Target: 2Fe-2S ferredoxin-type domain-containing protein, from Spirochaetota.

Target sequence: MIIDITVNNVLKQVQARSGDRLVDILRDELGLSSLQPDCRCGKCGRCFVFMDSRLVHSCLVPAFKAKGSTIGTYESIAESADAREILFAFEKAQCVPCAFCKTSKVMAVADLLARNPLPGKEEILDQLDMVSCSCSDPATLVDAVGIAAEMRNKRKFNRADK

Starting binder sequence: QYFKLFANYFFGEDGYEDFLRFMENNSDDVEKFRKYMEENLDPEYIEDFGDEDYADVLKLVKSFL

Predicted structure:
């Protein structure tokens, strides 16, 4: 089958089997190398994408369900103000992600703050449990997300003034 | 279980338990699987499906069970 998907604001047509996995299409056919599926069962977070503005495990999405969707990968998200603020917050809280988990953590935090601009500690920890990595202390991650949330809220308020 | 996450991408969060029960009883029946998909999915996703498409998707579903 041929599916139309908009990937990082560019419309793509990809030939796929209906039972192919979205992660394999994005990585192997479209060259999106930020996708590094490890577990292939939704445990590690290394296949995160936004599909129609929702964080999904692309390794669990069949190709036919991606038809007509809008996909955002880390290659595009990394250029956003949200991602820059999240990375700055990690640096300020001294919990910079390792290369293995960086994309997964940035994607998970960006999703959380888009859905809840003032997340509580438990909600932060629950969201970050979606990422399989032990390179940072949980309490320090909560602090970093708090910093990122404050920065995002200030930016959103300043935008409204303009 | 990752089957629950997988099922949520097919049918939404409300469809997981019903889909799991269906699969427990009908895992090798492509014709029943076709009917289940036709009854529970937006037609736009499957309007161009042939028999091979249903079999391919069933094979994928079984790999997560």
């Amino acid at each position: 089958m041929i599916i139309d998907i908009t990937v990082n604001n560019v419309l793509k047509q990809v030939q796929a089997r209906s039972g192919d996995r979205l992660v394999d299409i994005l990585r192997d056919e479209l060259g999106l190398s930020s996708l590094q599926p490890d577990c292939r069962c939704g445990k590690c977070g290394r296949c995160f994408v936004f599909m129609d503005s929702r964080l999904v495990h692309s390794c669990l999405v069949p190709a036919f369900k991606a038809k007509g969707s809008t996909i955002g990968t880390y290659e595009s998200i990394a250029e956003s103000a949200d991602a820059r603020e999240i990375l700055f917050a990690f640096e300020k809280a001294q919990c910079v992600p390792c290369a293995f988990c960086k994309t997964s953590k940035v994607m998970a935090v960006a999703d959380l703050l888009a859905r809840n601009p003032l997340p509580g500690k438990e909600e932060i920890l629950d969201q970050l449990d979606m990422v399989s990595c032990s390179c940072s202390d949980p309490a320090t991650l909560v602090d970093a997300v708090g910093i990122a949330a404050e920065m995002r809220n200030k930016r959103k308020f300043n935008r409204a003034d303009k | 279980q990752y089957f629950k996450l997988f099922a949520n991408y097919f049918f939404g969060e409300d469809g997981y338990e019903d889909f799991l029960r269906f699969m427990e009883n009908n895992s090798d029946d492509v014709e029943k699987f076709r009917k289940y998909m036709e009854e529970n999915l937006d037609p736009e996703y499957i309007e161009d499906f042939g028999d091979e498409d249903y079999a391919d998707v069933l094979k994928l579903v079984k790999s997560f069970l």

Every structure and every binding outcome below is computed, not measured at the bench, so read each one as a model's forecast.

**Trial 1: F10→L**

The starting design is the first template. Could you give a verdict on F10→L, in the binder's helix 1: a help, a hindrance, or neither for binding the target?

Result: A help, by prediction, and a plain one. L10 joins the template.

F10 lies against the target's P62 and F64, and its backbone hydrogen-bonds to the target's K65. L10 keeps that backbone bond and the F64 contact, but trades P62 for K65. Leucine is still greasy yet smaller than phenylalanine, which may suit this spot better; the contacts alone don't settle it.

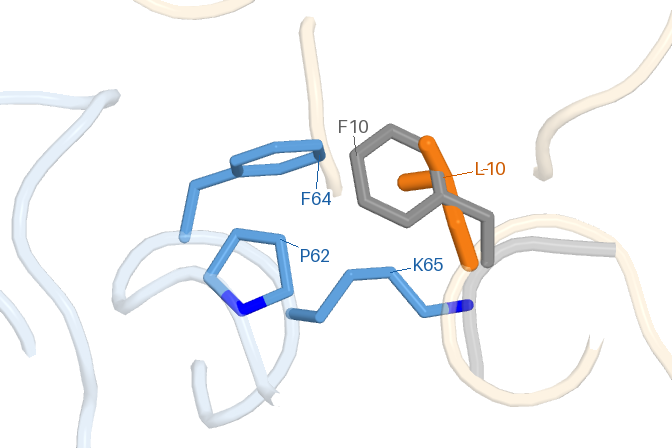
F10→L in close-up, with the old side chain in gray, the new one in orange and the target's P62, F64 and K65 in blue. In every panel, a dashed line is a polar contact in that particular model; a bond that most other predictions lack is treated as absent in the text.

**Trial 2: Y9→R with I46→Q**

Are Y9→R (helix 1) and I46→Q (a loop), made together, expected to be affinity-enhancing or affinity-reducing?

Result: Expected to be strongly reducing. The template stays as it was.

In the template, Y9 nestles among the target's V56, H57, L60 and V61, and its side chain hydrogen-bonds to H57. R9 keeps only V56. I46 rests on the target's F64, while Q46 holds nothing steadily. Backbone bonds from L10 to K65 and from E44 to K67 also vanish. A likely reason is that charged and polar groups replace greasy surface, though the pair can't tell us which change costs more.

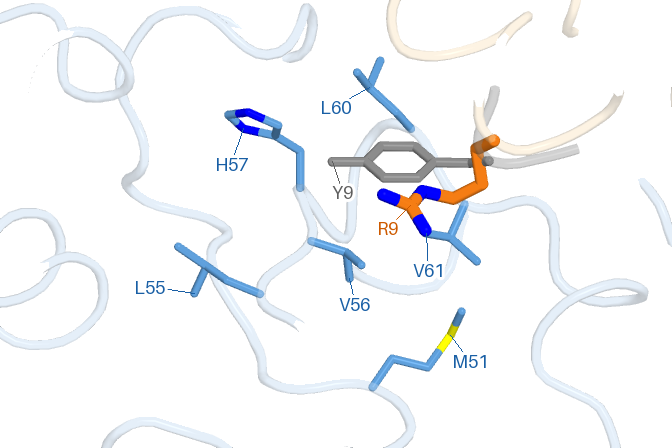
Y9→R beside the target's V56, H57, L60 and V61.

**Trial 3: F49→Y with F64→E**

Which direction does predicted binding move with F49→Y (a loop) and F64→E (helix 4) together?

Result: Downward, and by a large margin in the model. Neither change is kept.

The template's F49 touches the target's M1, S18 and F64, and the binder's own F64 covers the target's R21 and L60. The model offers no trustworthy placement for the double variant, so its new contacts can't be read. One plausible factor is that E64 puts a charge where a greasy ring had covered L60. F49→Y may matter too; the trial doesn't separate them.

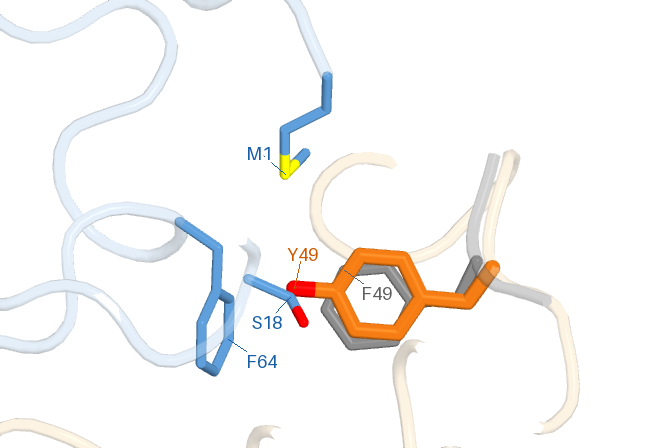
F49→Y with the target's M1, S18 and F64.

**Trial 4: V57→A**

Estimate whether V57→A, in helix 4, improves, impairs, or maintains binding.

Result: Likely improves, and plainly so. A57 is carried forward alongside L10.

V57 leans on the target's S18 and F64; A57 only grazes S18. Yet contacts shift elsewhere: Y9 gains a backbone hydrogen bond to the target's K65, L41 moves from F64 to K65, and Y45 reaches K67. L10 lets go of K65, and D53 loses one of its hydrogen bonds to S18. Perhaps the smaller side chain lets the helix settle more comfortably.

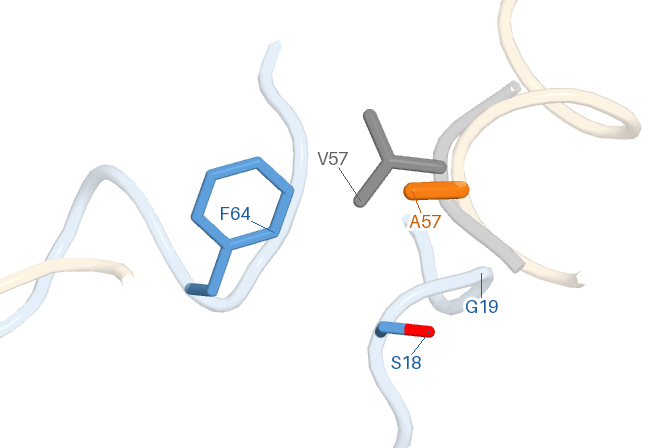
V57→A near the target's S18, G19 and F64.

**Trial 5: E44→S**

Could you give a verdict on E44→S, in a loop: a help, a hindrance, or neither for binding the target?

Result: Neither, really; predicted binding is about level. The template keeps E44.

Before and after, residue 44 does the same job: its backbone hydrogen-bonds to the target's K67. Serine's backbone can do this as well as glutamate's, which probably explains why swapping the side chain matters so little.

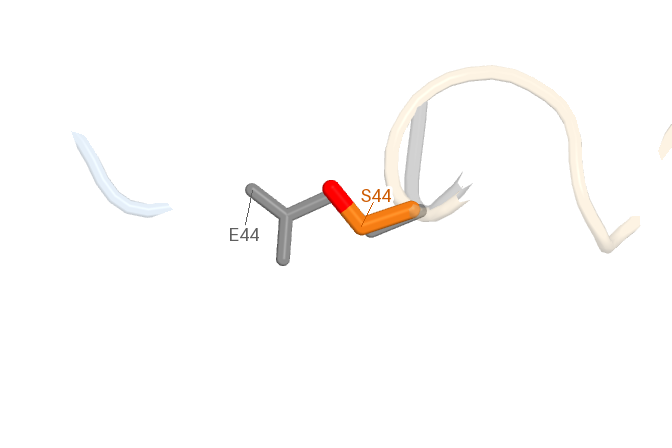
E44→S, where no target residue lies close enough to be drawn.

**Trial 6: M37→Y with A57→S**

Are M37→Y (helix 3) and A57→S (helix 4), made together, expected to be affinity-enhancing or affinity-reducing?

Result: Expected to be neither. The template is unchanged.

M37 and Y37 both rest on the target's F64. S57 makes fuller contact with S18 than A57 does. Elsewhere, L41 swaps K65 for F64, and the salt bridge between the binder's D56 and the target's R17 disappears. Serine is nearly as small as alanine, so it may fit here equally well, but a pair could also hide two opposing effects.

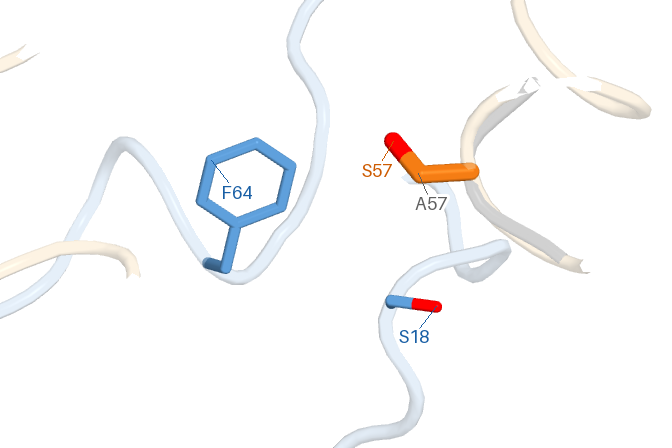
A57→S with the target's S18 and F64.

**Trial 7: L41→R with D53→E**

Which direction does predicted binding move with L41→R (a loop) and D53→E (the start of helix 4) together?

Result: Downward, a large predicted drop. Both changes are left behind.

L41 sits against the target's K65, and D53's backbone hydrogen-bonds to S18. The model gives no reliable pose for the variant, so what replaces those contacts is unknown. R41 would bring a positive charge towards the positive K65, a likely source of trouble. D53→E keeps its charge but lengthens the side chain, and its share of the loss can't be judged.

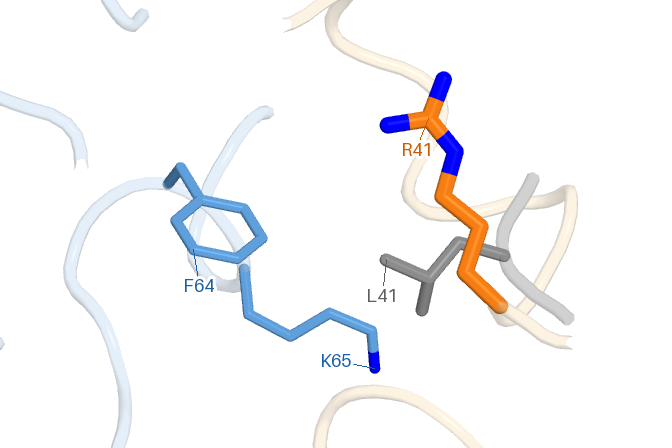
L41→R laid onto the earlier design's pose, with the target's F64 and K65.

**Trial 8: K35→E**

Estimate whether K35→E, in helix 3, improves, impairs, or maintains binding.

Result: Likely maintains. The template keeps K35.

Neither K35 nor E35 has a steady partner on the target. The change reverses a charge, but apparently too far from the interface to matter much. The D56 salt bridge with the target's R17 is absent from this model, with no predicted penalty overall.

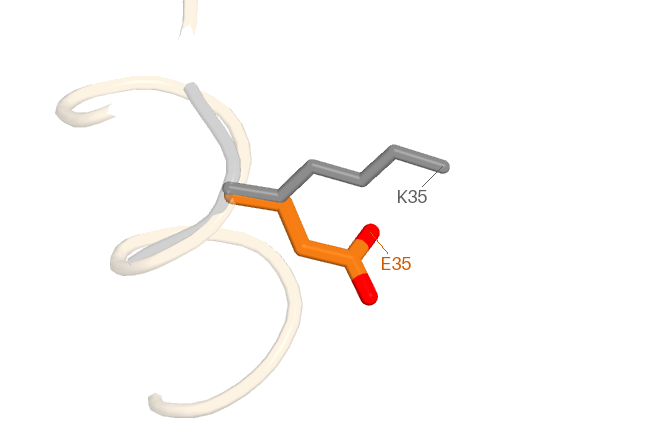
K35→E, with no target residue near enough to be drawn.

**Trial 9: L5→I**

Could you give a verdict on L5→I, in helix 1: a help, a hindrance, or neither for binding the target?

Result: Neither, by prediction. L5 stays in the template.

Both side chains cover the target's L60. They are equally greasy and the same size, differing only in where they branch, so a level result makes sense. Y9 loses a hydrogen bond to H57 and D56 loses its bridge to R17, but the forecast hardly moves.

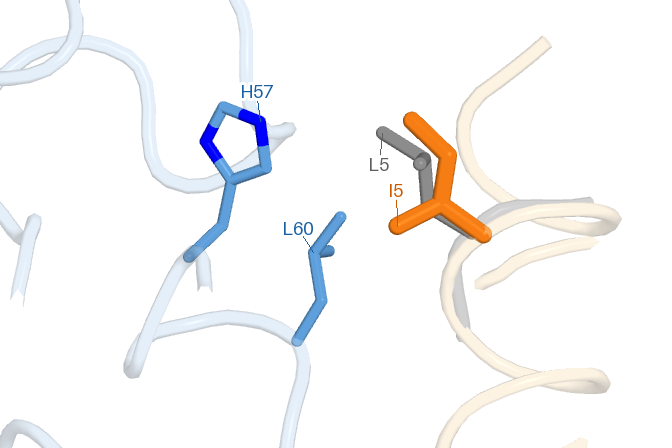
L5→I against the target's H57 and L60.

**Trial 10: F64→W**

Is F64→W, in the binder's helix 4, expected to be affinity-enhancing or affinity-reducing?

Result: Expected to be reducing, plainly rather than drastically. The template keeps its F64.

W64 still covers the target's R21 and L60, just as the phenylalanine does. The losses lie elsewhere: a Y9 hydrogen bond to H57, L41's contact with K65, and the D56 bridge to R17. Tryptophan is the larger ring, and its bulk may be awkward here, but the contacts give no firm explanation.

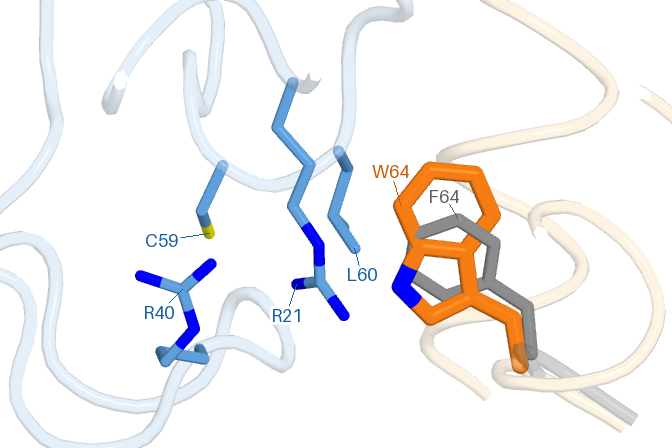
F64→W with the target's R21, R40, C59 and L60.

**Trial 11: A57→P**

Which direction does predicted binding move with A57→P, in helix 4?

Result: Downward, and steeply. A57 remains.

A57 makes only a light touch on the target's S18, and P57 makes no steady contact. The wider damage is more telling: L41 releases K65, E44 loses its backbone bond to K67, and Y45 lets go of K67. Proline fits poorly inside a helix, so a disturbed helix 4 is the likely cause.

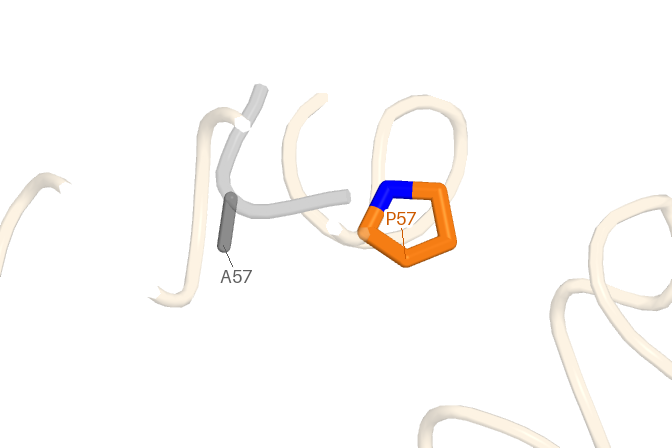
A57→P, with the old binder laid onto the new pose and no target residue close enough to be drawn.

**Trial 12: F64→Y**

Estimate whether F64→Y, in the binder's helix 4, improves, impairs, or maintains binding.

Result: Likely maintains. The template is not changed.

Y64 covers the target's R21 and L60 as before, and its side chain adds hydrogen bonds to R21 and to the backbone of C59. Against that, L41 loses K65 and D56 loses R17. The aromatic ring is preserved, which probably keeps binding level, yet the extra bonds bring no predicted gain.

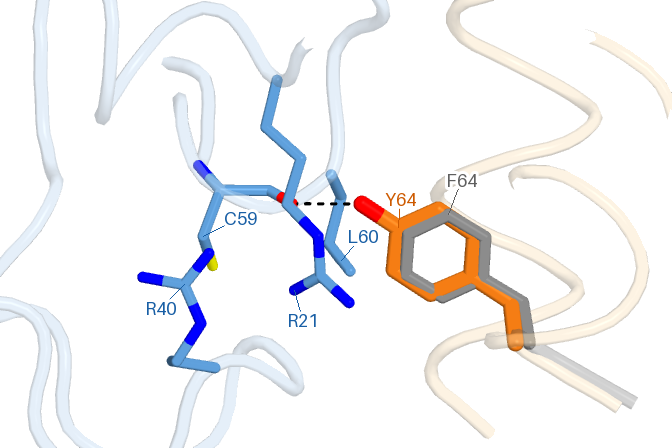
F64→Y among the target's R21, R40, C59 and L60.

**Trial 13: E47→P with D56→N**

Could you give a verdict on E47→P (a loop) and D56→N (helix 4) together: a help, a hindrance, or neither for binding the target?

Result: A hindrance, and a severe one in the forecast. Neither change is adopted.

E47 forms a salt bridge with the target's K67, and D56 forms one with R17. Both changes remove a negative charge facing a positive partner, which may explain the fall. The model can't place the variant with confidence, so the new contacts are unknown, and the loss can't be divided between the two positions.

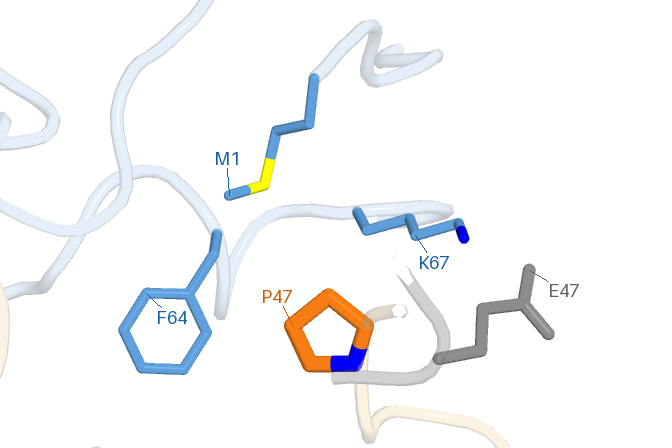
E47→P laid onto the earlier design's pose, near the target's M1, F64 and K67.

**Trial 14: L60→R**

Is L60→R, in the binder's helix 4, expected to be affinity-enhancing or affinity-reducing?

Result: Expected to be strongly reducing. The binder's L60 stays.

L60 fits against the target's G19 and P62. R60 keeps G19, even hydrogen-bonding to its backbone, but gives up P62 and comes close to the target's R21. Two positive charges side by side repel, and the new hydrogen bond doesn't appear to make up for it. Y45 also loses its contact with K67.

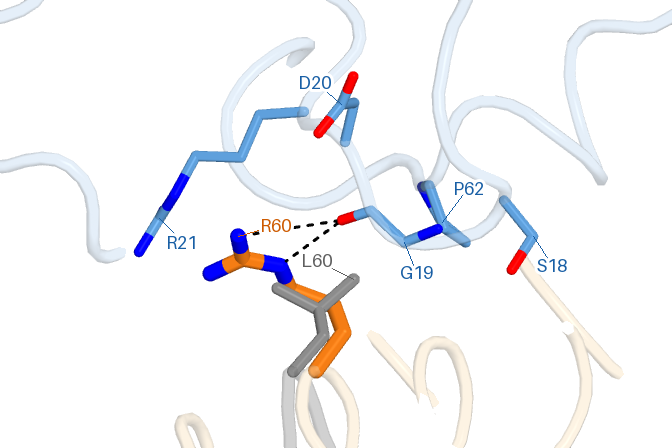
L60→R with the target's S18, G19, D20, R21 and P62.

**Trial 15: F6→Y**

Which direction does predicted binding move with F6→Y, in helix 1?

Result: Downward, by a wide margin. F6 is retained.

F6 touches the target's L60 and P62; Y6 keeps only P62. The binder's own L60 loses its hold on P62 as well. The change adds a single polar hydroxyl to the ring, and that group is probably unwelcome in such a greasy patch.

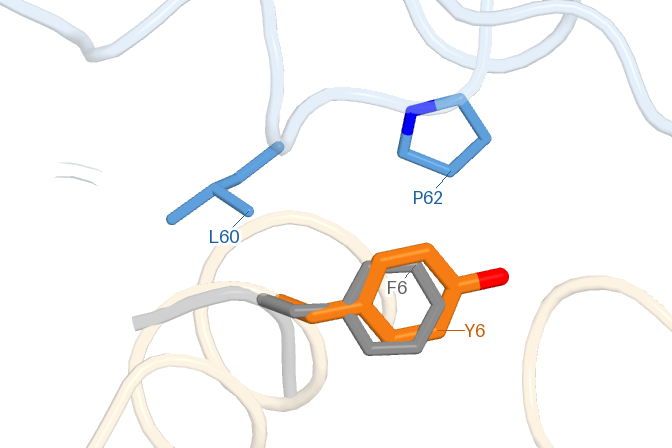
F6→Y facing the target's L60 and P62.

**Trial 16: Y45→H**

Estimate whether Y45→H, in a loop, improves, impairs, or maintains binding.

Result: Likely maintains. Y45 stays in the template.

Y45 spans the target's F64, K65 and K67. H45 keeps only K65, but its side chain also hydrogen-bonds to that residue's backbone. I46 picks up F64, while Y9 loses its backbone bond to K65. Histidine's smaller ring covers less, and the new polar bond may offset that.

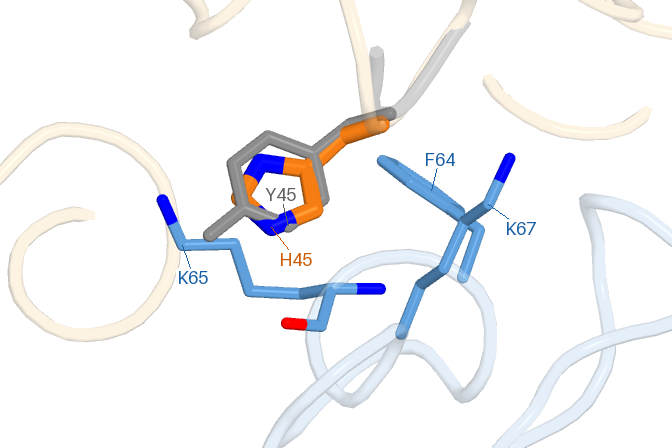
Y45→H beside the target's F64, K65 and K67.

**Trial 17: Y2→R with E38→R**

Could you give a verdict on Y2→R (helix 1) and E38→R (helix 3) together: a help, a hindrance, or neither for binding the target?

Result: A help, by prediction, and a plain one. Both changes enter the template.

R2 covers the target's C41 and L60 just as Y2 does, and residue 38 has no steady partner either way. I46 gains F64, while L41 loses K65 and D56 loses R17. The pair makes the binder more positive, but these contacts don't explain the gain or show which change brings it.

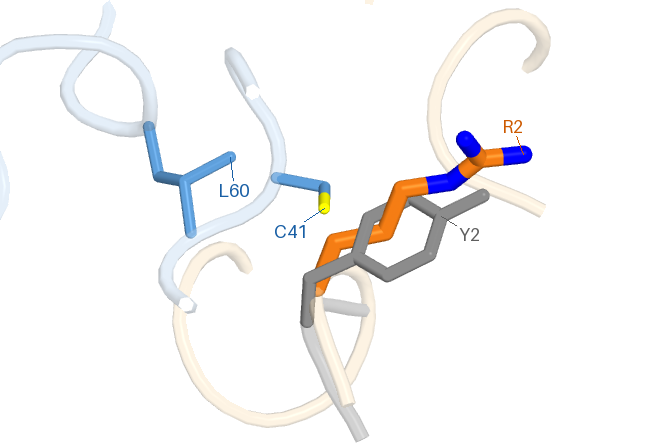
Y2→R with the target's C41 and L60.

**The overall best**

The template after trial 17 is the best of all, carrying Y2→R, F10→L, E38→R and V57→A. It is predicted to bind far better than the starting design.

Final binder sequence: QRFKLFANYLFGEDGYEDFLRFMENNSDDVEKFRKYMRENLDPEYIEDFGDEDYADALKLVKSFL

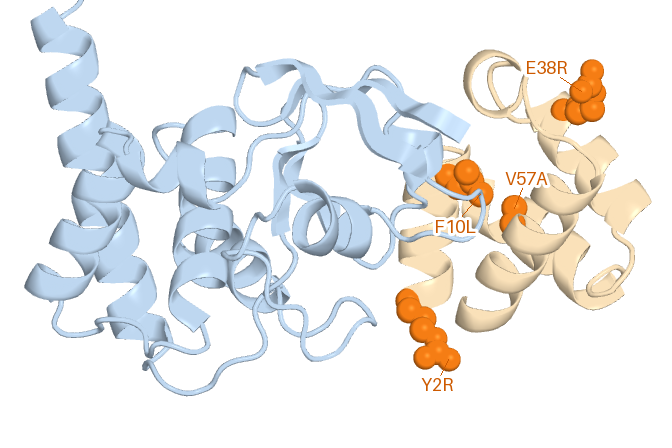
The whole final complex, with the target in pale blue, the binder in pale orange and the side chains that differ from the start as orange spheres.

**What this target wants from a binder**

The predictions favor a greasy face on helix 1 that covers the target's H57, L60, V61, P62 and F64. Position 6 wants phenylalanine; even tyrosine is costly. Position 5 accepts leucine or isoleucine, and position 10 prefers leucine to phenylalanine. Y9 looks valuable for both its ring and its hydrogen bonds, though it was only tested alongside I46→Q.

On helix 4, position 60 wants leucine, not a positive charge beside R21. Position 64 wants a ring of modest size: phenylalanine or tyrosine, rather than tryptophan. Position 57 wants something small, with alanine favored over valine and proline to be avoided.

In the loops, position 44 works through its backbone, so its side chain is fairly free, and position 45 tolerates tyrosine or histidine. Negative charges suit K67, where D48 keeps a salt bridge in the final model. The D56 bridge to R17 seems less essential, since it is missing from several models that hold level, and from the best one.

Be wary of positive charge near R21, and probably near K65 too, though L41→R was only tried with D53→E. Arginine at position 2 is no such problem, at least when paired with E38→R.